# Mutating an antibody Fv against a bacterial DUF2007 domain-containing protein

The target was a bacterial DUF2007 domain-containing protein: MSTQRYLFLMKGTLVLAQPLAAPETGELLASLLQQGFVVGPLQVWAGSAEQALACYERAAQQQAFADALQGAEPELAGVSA

Starting Fv, numbered sequentially along each chain: VH: EVQLQQSGAELVKPGASVKLSCTASGFTFTSYRMHWVKQRPEQGLEWIGRIDPKDGDTKYDPKFQGKATITADTSSNSAYLQLSSLTSEDTAVYYCSRESLVGALDYWGQGTLVTVSA VL: DIQMTQSPSSLSASLGGKVTITCKASQDIFKALAWYQHKPGKGPRLLIHYASMLQPGIPSRFSGSGSGRDYSFSISNLEPEDIATYYCLQIFDGYTFGGGTKLEIK

Modelled complex:
């Protein structure tokens, strides 16, 4: 299983995983940015978009637990798949 | 373990209001948005709306504007659905669900039957 | 306002067989689509998120695919517990369920 770098596009809680090197990524980014998505700060190496998204969710859950214990707002930590 | 426990069945008269509850456990309530979904007998699922418990922000499907009011109480880890001016069209099972941090409705309550009968 | 057209509305299949259900969105939803199983007396169960991501604990005989506006969900090696109604849900902009597909095993 080969790995690729994935970036995340976010709008509210909706998170989409997109391989950075895919030929269609530029057009997809342009379309999604026009629809109010932002590019998230996290990038991960993963074998699939599904794996990348699972990695993102695990990191977000860990940050949410930490923030609830300390009262701080959530901030996503970097994670690799 | 994530659990969503819903209040018991309701038998109500037309024109009345009802308030359903959904109590969460096993996760940080203020970190996850909560949703309500309607299922009429022999009909499909319909999304009603959702609330962010952190700040009380809500959104509704236009079909439920004025019918449904969603609230949350962070001290009891509970979300609520109030239905007003009940008619026979409101007879349904109502589900609460949690929105994951990637946008999925990943955990669901057992449902609450509301029966509107004269 | 995104509309979801799910087909077929009902189907009947044999044990051990395979069925496929489709959902078509009124616009590109960029794989922001989930599939649910709903049995009477229980809450819906998330099977697949992000068009193809199988959720933990869900058997691999369930699968999903698609992009753009067109999405498919399949169950292979049908078992008696698969008798249920299945729904797609788009989450790209708001939340819209497909009309549902009632699966019966003959």
């Amino acid at each position: 299983m080969s790995t690729q770098r994935y970036l995340f596009l976010m709008k509210g809680t909706l998170v989409l995983a997109q391989p950075l090197a895919a030929p269609e990524t530029g057009e997809l980014l342009a379309s999604l940015l026009q629809q109010g998505f932002v590019v998230g700060p996290l990038q991960v190496w993963a074998g699939s978009a599904e794996q990348a998204l699972a990695c993102y969710e695990r990191a977000a859950q860990q940050q949410a637990f930490a923030d609830a214990l300390q009262g701080a707002e959530p901030e996503l930590a970097g994670v690799s798949a | 373990e994530v659990q969503l426990q819903q209040s018991g069945a309701e038998l109500v008269k037309p024109g009345a209001s009802v308030k359903l509850s959904c109590t969460a456990s096993g996760f940080t309530f203020t970190s996850y948005r909560m949703h309500w979904v309607k299922q009429r007998p022999e009909q499909g699922l319909e999304w009603i709306g959702r609330i962010d418990p952190k700040d009380g922000d809500t959104k509704y499907d236009p079909k439920f504007q004025g019918k449904a009011t969603i609230t949350a109480d962070t001290s009891s880890n509970s979300a609520y659905l109030q239905l007003s001016s009940l008619t026979s069209e409101d007879t349904a099972v109502y589900y609460c669900s949690r929105e994951s941090l990637v946008g999925a409705l990943d955990y669901w309550g057992q449902g609450t039957l509301v029966t509107v009968s004269a | 306002d995104i509309q979801m057209t799910q087909s077929p509305s009902s189907l009947s299949a044999s044990l051990g067989g395979k069925v496929t259900i489709t959902c078509k969105a009124s616009q590109d939803i960029f794989k922001a689509l989930a599939w649910y199983q709903h049995k009477p007396g229980k809450g819906p169960r998330l099977l697949i998120h992000y068009a193809s991501m199988l959720q933990p604990g869900i058997p691999s005989r369930f699968s999903g695919s698609g992009s753009g506006r067109d999405y498919s969900f399949s169950i292979s090696n049908l078992e008696p517990e698969d008798i249920a109604t299945y729904y797609c849900l788009q989450i790209f902009d708001g939340y819209t369920f497909g009309g549902g597909t009632k699966l019966e095993i003959k």

Every structure and binding outcome here came from prediction, with nothing measured in the lab.

## VH Leu101Asn

The VH Leu101Asn variant was predicted to bind far more weakly than the starting Fv. Leu101, in CDR-H3, had rested against Ala60 and Gln61 on a target helix. With asparagine, no reliable complex emerged, possibly because a short polar amide made a poor cover for that surface. The starting Fv remained the parent sequence, meaning the best design so far.

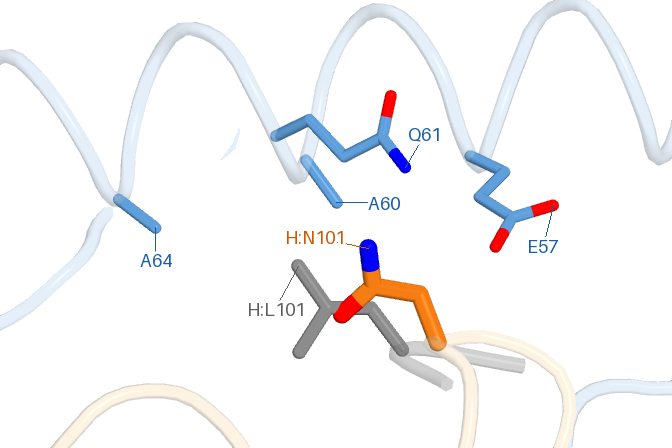
VH Leu101Asn overlaid on the parent pose near target Ala60 and Gln61, with the old side chain gray, the new one orange and target residues blue. Only one of the repeated predictions is pictured each time, with dashes for its possible hydrogen bonds; the text goes by what most predictions agree on, which may be fewer bonds.

## VH Val102Ile

VH Val102Ile was expected to improve binding. Valine had sat between Val15 on a target strand and Leu53, Tyr56 and Glu57 on the helix. Isoleucine kept these neighbors except Leu53, while VH Thr28 lost its packing against target Ala68. The contacts alone did not explain the gain, though the extra carbon may have filled the site better. Ile102 entered the parent sequence.

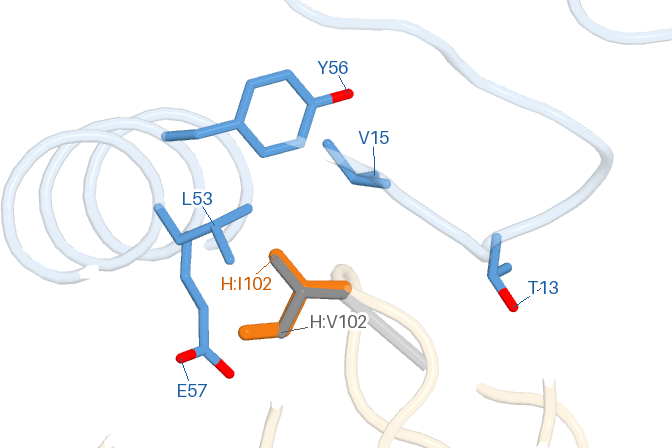
VH Val102Ile among target Val15, Leu53, Tyr56 and Glu57.

## VH Ile102Leu

Versus the parent sequence, VH Ile102Leu was probably the weaker binder. Leucine kept isoleucine's partners and added target Leu53, but neighboring VH Gly103 lost its backbone hydrogen bond to target Thr13. Leucine branches farther from the backbone than its isomer, which may have nudged the loop out of position. Isoleucine stayed.

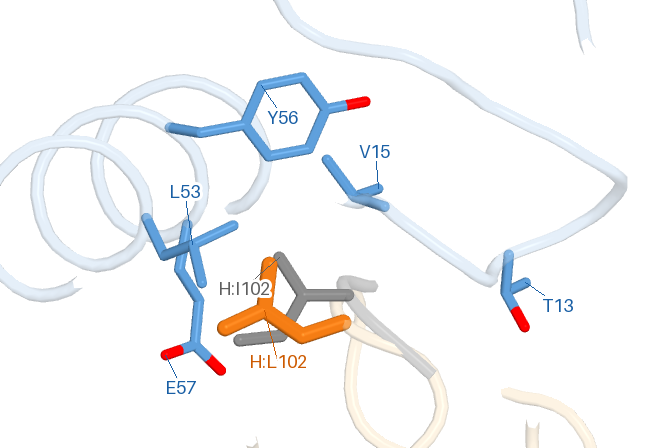
VH Ile102Leu with target Thr13, Val15, Leu53, Tyr56 and Glu57.

## VH Glu99Asp + Ile102Thr

VH Glu99Asp + Ile102Thr left predicted affinity about the same. Asp99 preserved glutamate's hydrogen bond to target Thr13 and packed against it, as VH Arg33 now did too. Thr102 retained isoleucine's packing and added hydrogen bonds to target Glu57 and, backbone to backbone, Val15. Threonine shares isoleucine's beta branch, so its polar bonds may have offset lost hydrophobic surface, although Asp99 confounded that reading. Neither mutation was kept.

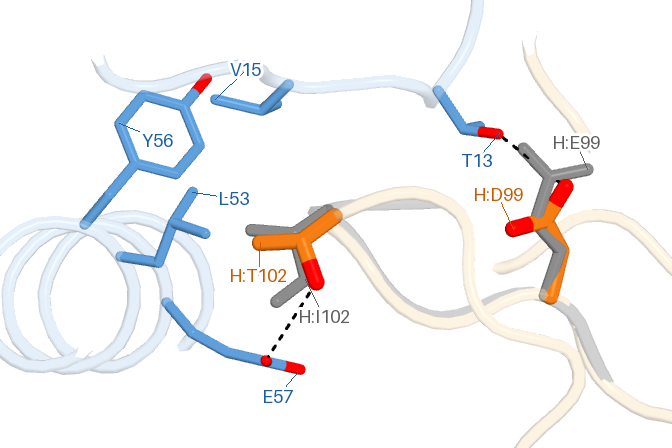
VH Glu99Asp + Ile102Thr near target Thr13, Val15, Tyr56 and Glu57.

## VH Leu101Val

In the VH Leu101Val variant, the modelled interaction was weaker than in the parent sequence. Valine still met target Ala60 but no longer reached Gln61. Since valine is also nonpolar, the position seemed to need length as well as hydrophobicity. Leucine was retained.

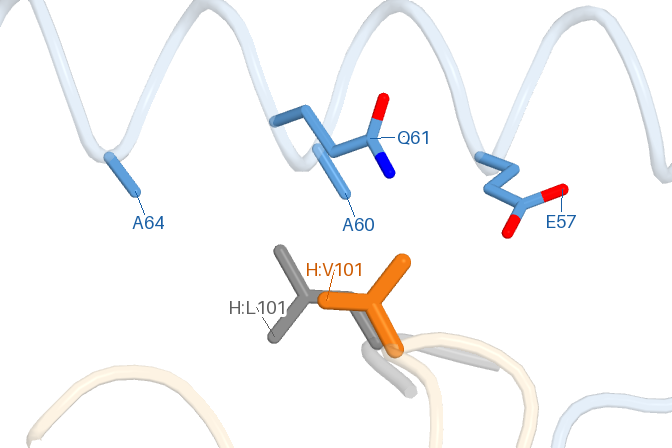
VH Leu101Val beside target Ala60 and Gln61.

## VH Thr28Ile + Arg33Gln

For VH Thr28Ile + Arg33Gln, computed binding was stronger than that of the parent sequence. In CDR-H1, Thr28 had only grazed target Ala68, and Arg33 had only grazed Thr13. Ile28 now packed against target Phe65 and Ala68, a plausible match of nonpolar surfaces, while the shorter, neutral Gln33 settled against Thr13. Either could have driven the gain, and both were carried forward.

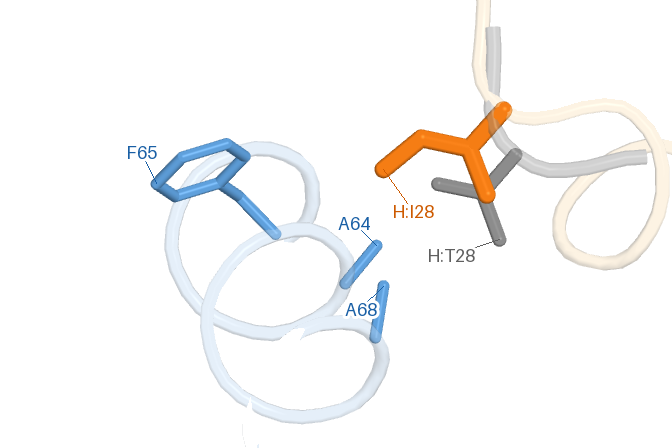
VH Thr28Ile next to target Ala64, Phe65 and Ala68.

## VH Ile28Phe + Ile102Gly + VL Phe30Asn + Tyr50Phe

VH Ile28Phe + Ile102Gly + VL Phe30Asn + Tyr50Phe was expected to weaken binding sharply. The complex could not be modelled with confidence. Glycine removed the side chain at VH 102, and VH Phe28 added bulk where isoleucine had fitted. VL Asn30 replaced a ring lying on target Leu28 and Leu32, and VL Phe50 lacked the hydroxyl available to bond with the target Ala17 backbone. Any of these could have contributed, and all were dropped.

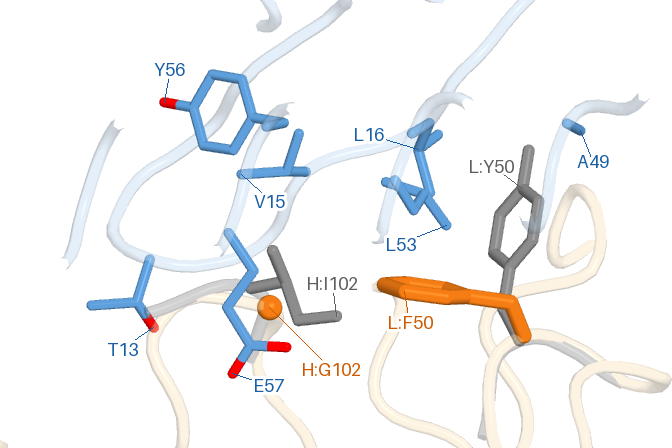
VH Ile102Gly + VL Tyr50Phe overlaid on the parent pose near target Val15, Leu16, Leu53 and Tyr56.

## VL Phe92Ile

Compared with the parent sequence, VL Phe92Ile was likely the poorer binder. This CDR-L3 phenylalanine had spanned target Leu32, Gln35 and Phe37, whereas isoleucine reached only Phe37. A broad ring apparently covered the patch better than a compact branched chain, so Phe92 stayed.

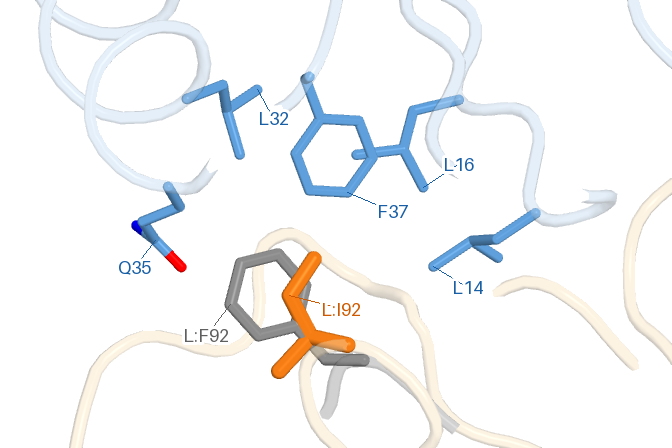
VL Phe92Ile facing target Leu32, Gln35 and Phe37.

## VH Ser100Asp + Leu101Gln + VL Ser52Gly + Phe92Tyr

VH Ser100Asp + Leu101Gln + VL Ser52Gly + Phe92Tyr lowered predicted affinity greatly. No dependable pose was found, so any cause was conjecture. VH Asp100 put a negative charge where serine had brushed target Glu57, and VH Gln101 made the contact with Ala60 polar. VL Gly52 gave up serine's hydrogen bond to target Glu50, and VL Tyr92 brought a hydroxyl to a largely nonpolar patch. The parent sequence was unchanged.

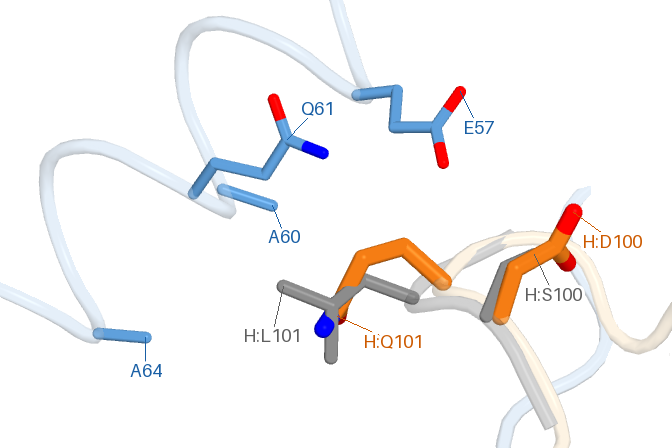
VH Ser100Asp + Leu101Gln overlaid on the parent pose by target Glu57, Ala60 and Gln61.

## VH Glu99Arg + VL Ala32Arg

With VH Glu99Arg + VL Ala32Arg, the predicted interaction was much weaker than in the parent sequence. This variant also lacked a convincing pose. VH Glu99 had hydrogen-bonded to and packed against target Thr13, and VL Ala32 had sat against Leu14. Long, charged arginines may have been hard to bury along this uncharged stretch, though neither was tried alone. Both were discarded.

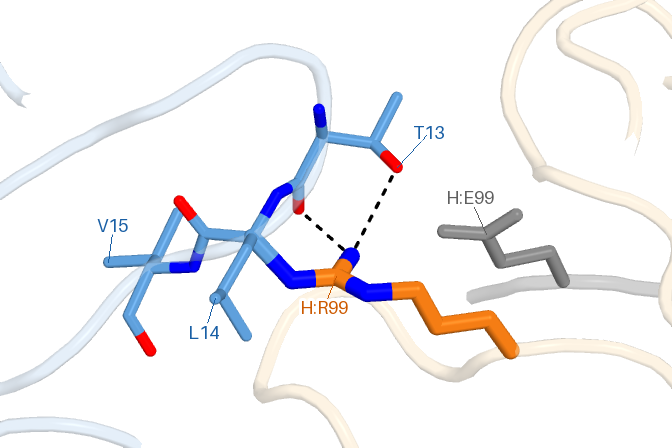
VH Glu99Arg near target Thr13, Leu14 and Val15.

## VH Glu99Val

The VH Glu99Val variant was modelled as binding more strongly than the parent sequence. Valine gave up the hydrogen bond to target Thr13 but still packed against it. Meanwhile, VH Ile102 gained a backbone hydrogen bond to target Val15 and contact with Leu53. A small, uncharged residue may have let CDR-H3 seat more closely, outweighing the lost bond. Val99 joined the parent sequence.

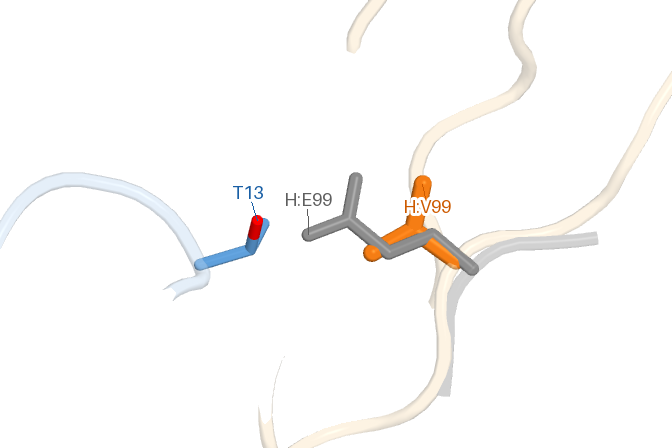
VH Glu99Val beside target Thr13.

## VH Tyr32Trp + Ile102Phe

VH Tyr32Trp + Ile102Phe was expected to reduce binding substantially. Trp32 traded tyrosine's glancing contact with target Gln61 for another with Gly78. Phe102 stayed on the helix but lost both its packing and its backbone bond with target Val15. VH Leu101 shifted from target Gln61 to Glu57, and VH Ile28 left Phe65 and Ala68. One or both larger rings probably displaced the VH loops, and neither was kept.

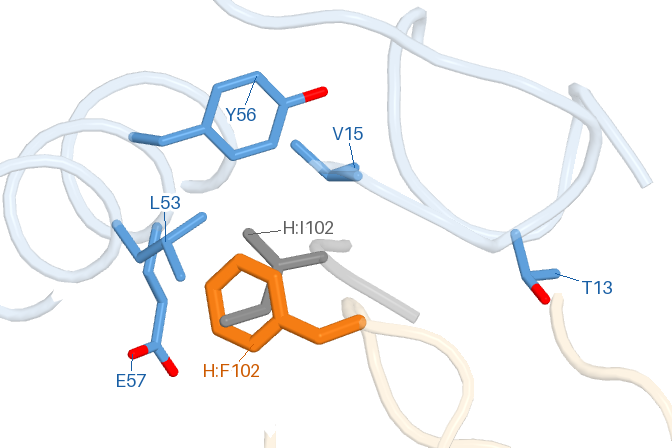
VH Ile102Phe among target Val15, Leu53, Tyr56 and Glu57.

## VH Val99Ile + Ser100Pro + Ile102Tyr + VL Tyr50Arg

Against the parent sequence, VH Val99Ile + Ser100Pro + Ile102Tyr + VL Tyr50Arg was probably a far weaker binder. The pose moved, leaving VH Ile99 and Pro100 just skimming target Thr13. VH Tyr102 switched its backbone bond from target Val15 to Thr13, and exchanged Leu53 and Glu57 for Leu14 and Leu76. VH Leu101 left the helix, and VH Gly103 lost its bond.

VL Arg50 kept only target Leu53 of tyrosine's partners, although VL Phe30 picked up Leu16. A rigid proline or bulky tyrosine could have distorted CDR-H3, but the effects were inseparable. None was carried forward.

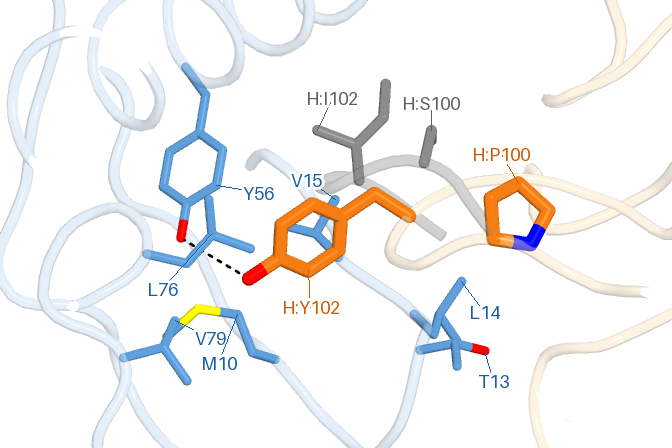
VH Ser100Pro + Ile102Tyr with target Thr13, Leu14, Val15, Tyr56 and Leu76.

## VH Gly103Tyr + VL Phe30Trp

VH Gly103Tyr + VL Phe30Trp cut computed affinity steeply. No trustworthy complex was obtained. VH Gly103 had come close enough to bond with the target Thr13 backbone, perhaps leaving no room for a ring. Tryptophan may equally have been too large for VL Phe30's place on target Leu28 and Leu32. The parent sequence stood.

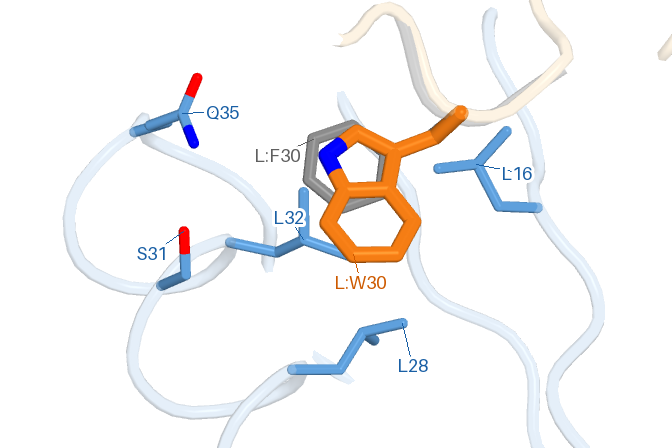
VL Phe30Trp near target Leu16, Leu28 and Leu32.

## VH Tyr32His + Leu101Phe + VL Tyr50Asp + Met53Ile

In the VH Tyr32His + Leu101Phe + VL Tyr50Asp + Met53Ile variant, the modelled interaction was stronger than in the parent sequence. VH Phe101 covered target Ala60 and Gln61 as leucine had, while VH His32 made no consistent contact. In CDR-L2, Asp50 kept target Leu53 but lost Leu16 and the bond to Ala17, and Ile53 kept Glu50 but lost Ala54. VL Ser52 no longer bonded to target Glu50.

In return, VH Ile28 reached target Ala64, VL Tyr95 hydrogen-bonded to Thr13, and VH Asp106 was no longer close to the like-charged target Glu57. These shifts, or the broader ring at VH 101, may have outweighed the losses. No mutation could be credited individually, and all entered the parent sequence.

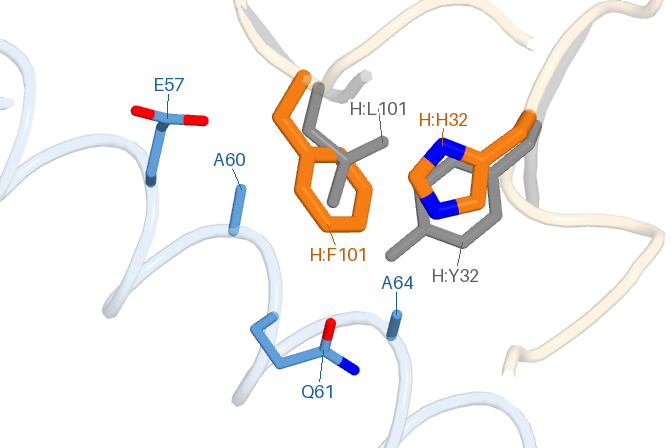
VH Tyr32His + Leu101Phe near target Glu57, Ala60, Gln61 and Ala64.

## VH Val99Phe + Ser100Arg + Phe101Leu + VL Leu54Pro

For VH Val99Phe + Ser100Arg + Phe101Leu + VL Leu54Pro, predicted binding fell far below that of the parent sequence. VH Phe99 and Leu101 kept their predecessors' partners, VL Pro54 still only brushed target Glu50, and VH Arg100 gained a salt bridge to Glu57. However, the pose shifted, breaking the backbone bonds of VH Ile102 and Gly103 and the bond from VL Tyr95. The salt bridge apparently could not compensate for losing hold of target Thr13 and Val15. The set was dropped.

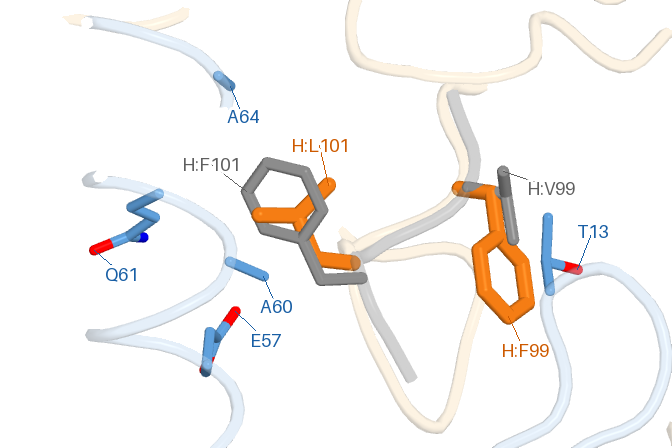
VH Val99Phe + Phe101Leu with target Thr13, Glu57, Ala60 and Gln61.

## VL Ile91Val + Phe92Ile

VL Ile91Val + Phe92Ile was expected to weaken binding greatly. Ile91 had packed against target Leu14, next to Phe92 on its patch. In the altered pose, neither smaller replacement held a stable contact, VL Asp50 left target Leu53, and VL Tyr95 lost its bond to Thr13. The drop exceeded that from Phe92Ile alone, suggesting that Ile91's size also mattered, although the parent sequence had changed in between. Neither was kept.

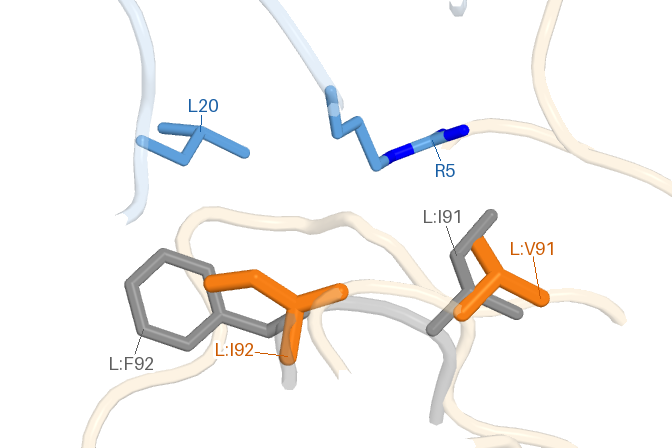
VL Ile91Val + Phe92Ile, with the earlier Fv overlaid on the variant's pose, near target Arg5 and Leu20.

## The final sequence and what this target wanted

The best design carried VH Thr28Ile + Tyr32His + Arg33Gln + Glu99Val + Leu101Phe + Val102Ile and VL Tyr50Asp + Met53Ile. It was predicted to bind far better than the starting Fv, with a confidently modelled interface.

Final Fv: VH: EVQLQQSGAELVKPGASVKLSCTASGFIFTSHQMHWVKQRPEQGLEWIGRIDPKDGDTKYDPKFQGKATITADTSSNSAYLQLSSLTSEDTAVYYCSRVSFIGALDYWGQGTLVTVSA VL: DIQMTQSPSSLSASLGGKVTITCKASQDIFKALAWYQHKPGKGPRLLIHDASILQPGIPSRFSGSGSGRDYSFSISNLEPEDIATYYCLQIFDGYTFGGGTKLEIK

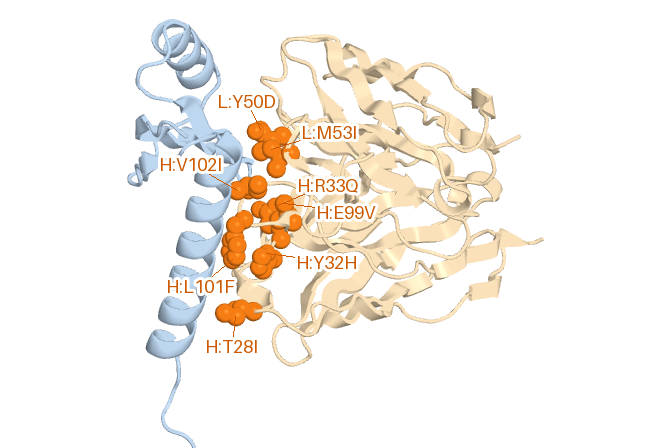
The final complex, with the target pale blue, the Fv pale orange and side chains differing from the start as orange spheres.

The predictions favored a mostly nonpolar CDR-H3, held to target Thr13 and Val15 by backbone hydrogen bonds from VH Gly103 and Ile102. The best-supported choices were small, uncharged valine at VH 99, a sizeable hydrophobic residue at VH 101 over target Ala60 and Gln61, and beta-branched isoleucine at VH 102. VH Ile28, against target Ala64 and Phe65, and VH Gln33, against Thr13, were supported only as a pair.

On the VL side, the models favored Phe92's ring across target Leu32, Gln35 and Phe37. On less direct evidence, they also favored keeping VL Phe30 on target Leu28 and Leu32, and VL Ala32 and Ile91 on Leu14. CDR-L2 appeared more tolerant of change.

The clearest things to avoid were a short or polar residue at VH 101, leucine at VH 102 and isoleucine at VL 92. Rings at VH 99, 102 or 103 and arginines facing target Thr13 and Leu14 were also suspect, though seen only in combinations. Overall, the predictions favored well-fitted side chains that preserved the backbone pairing over added side-chain hydrogen bonds or salt bridges.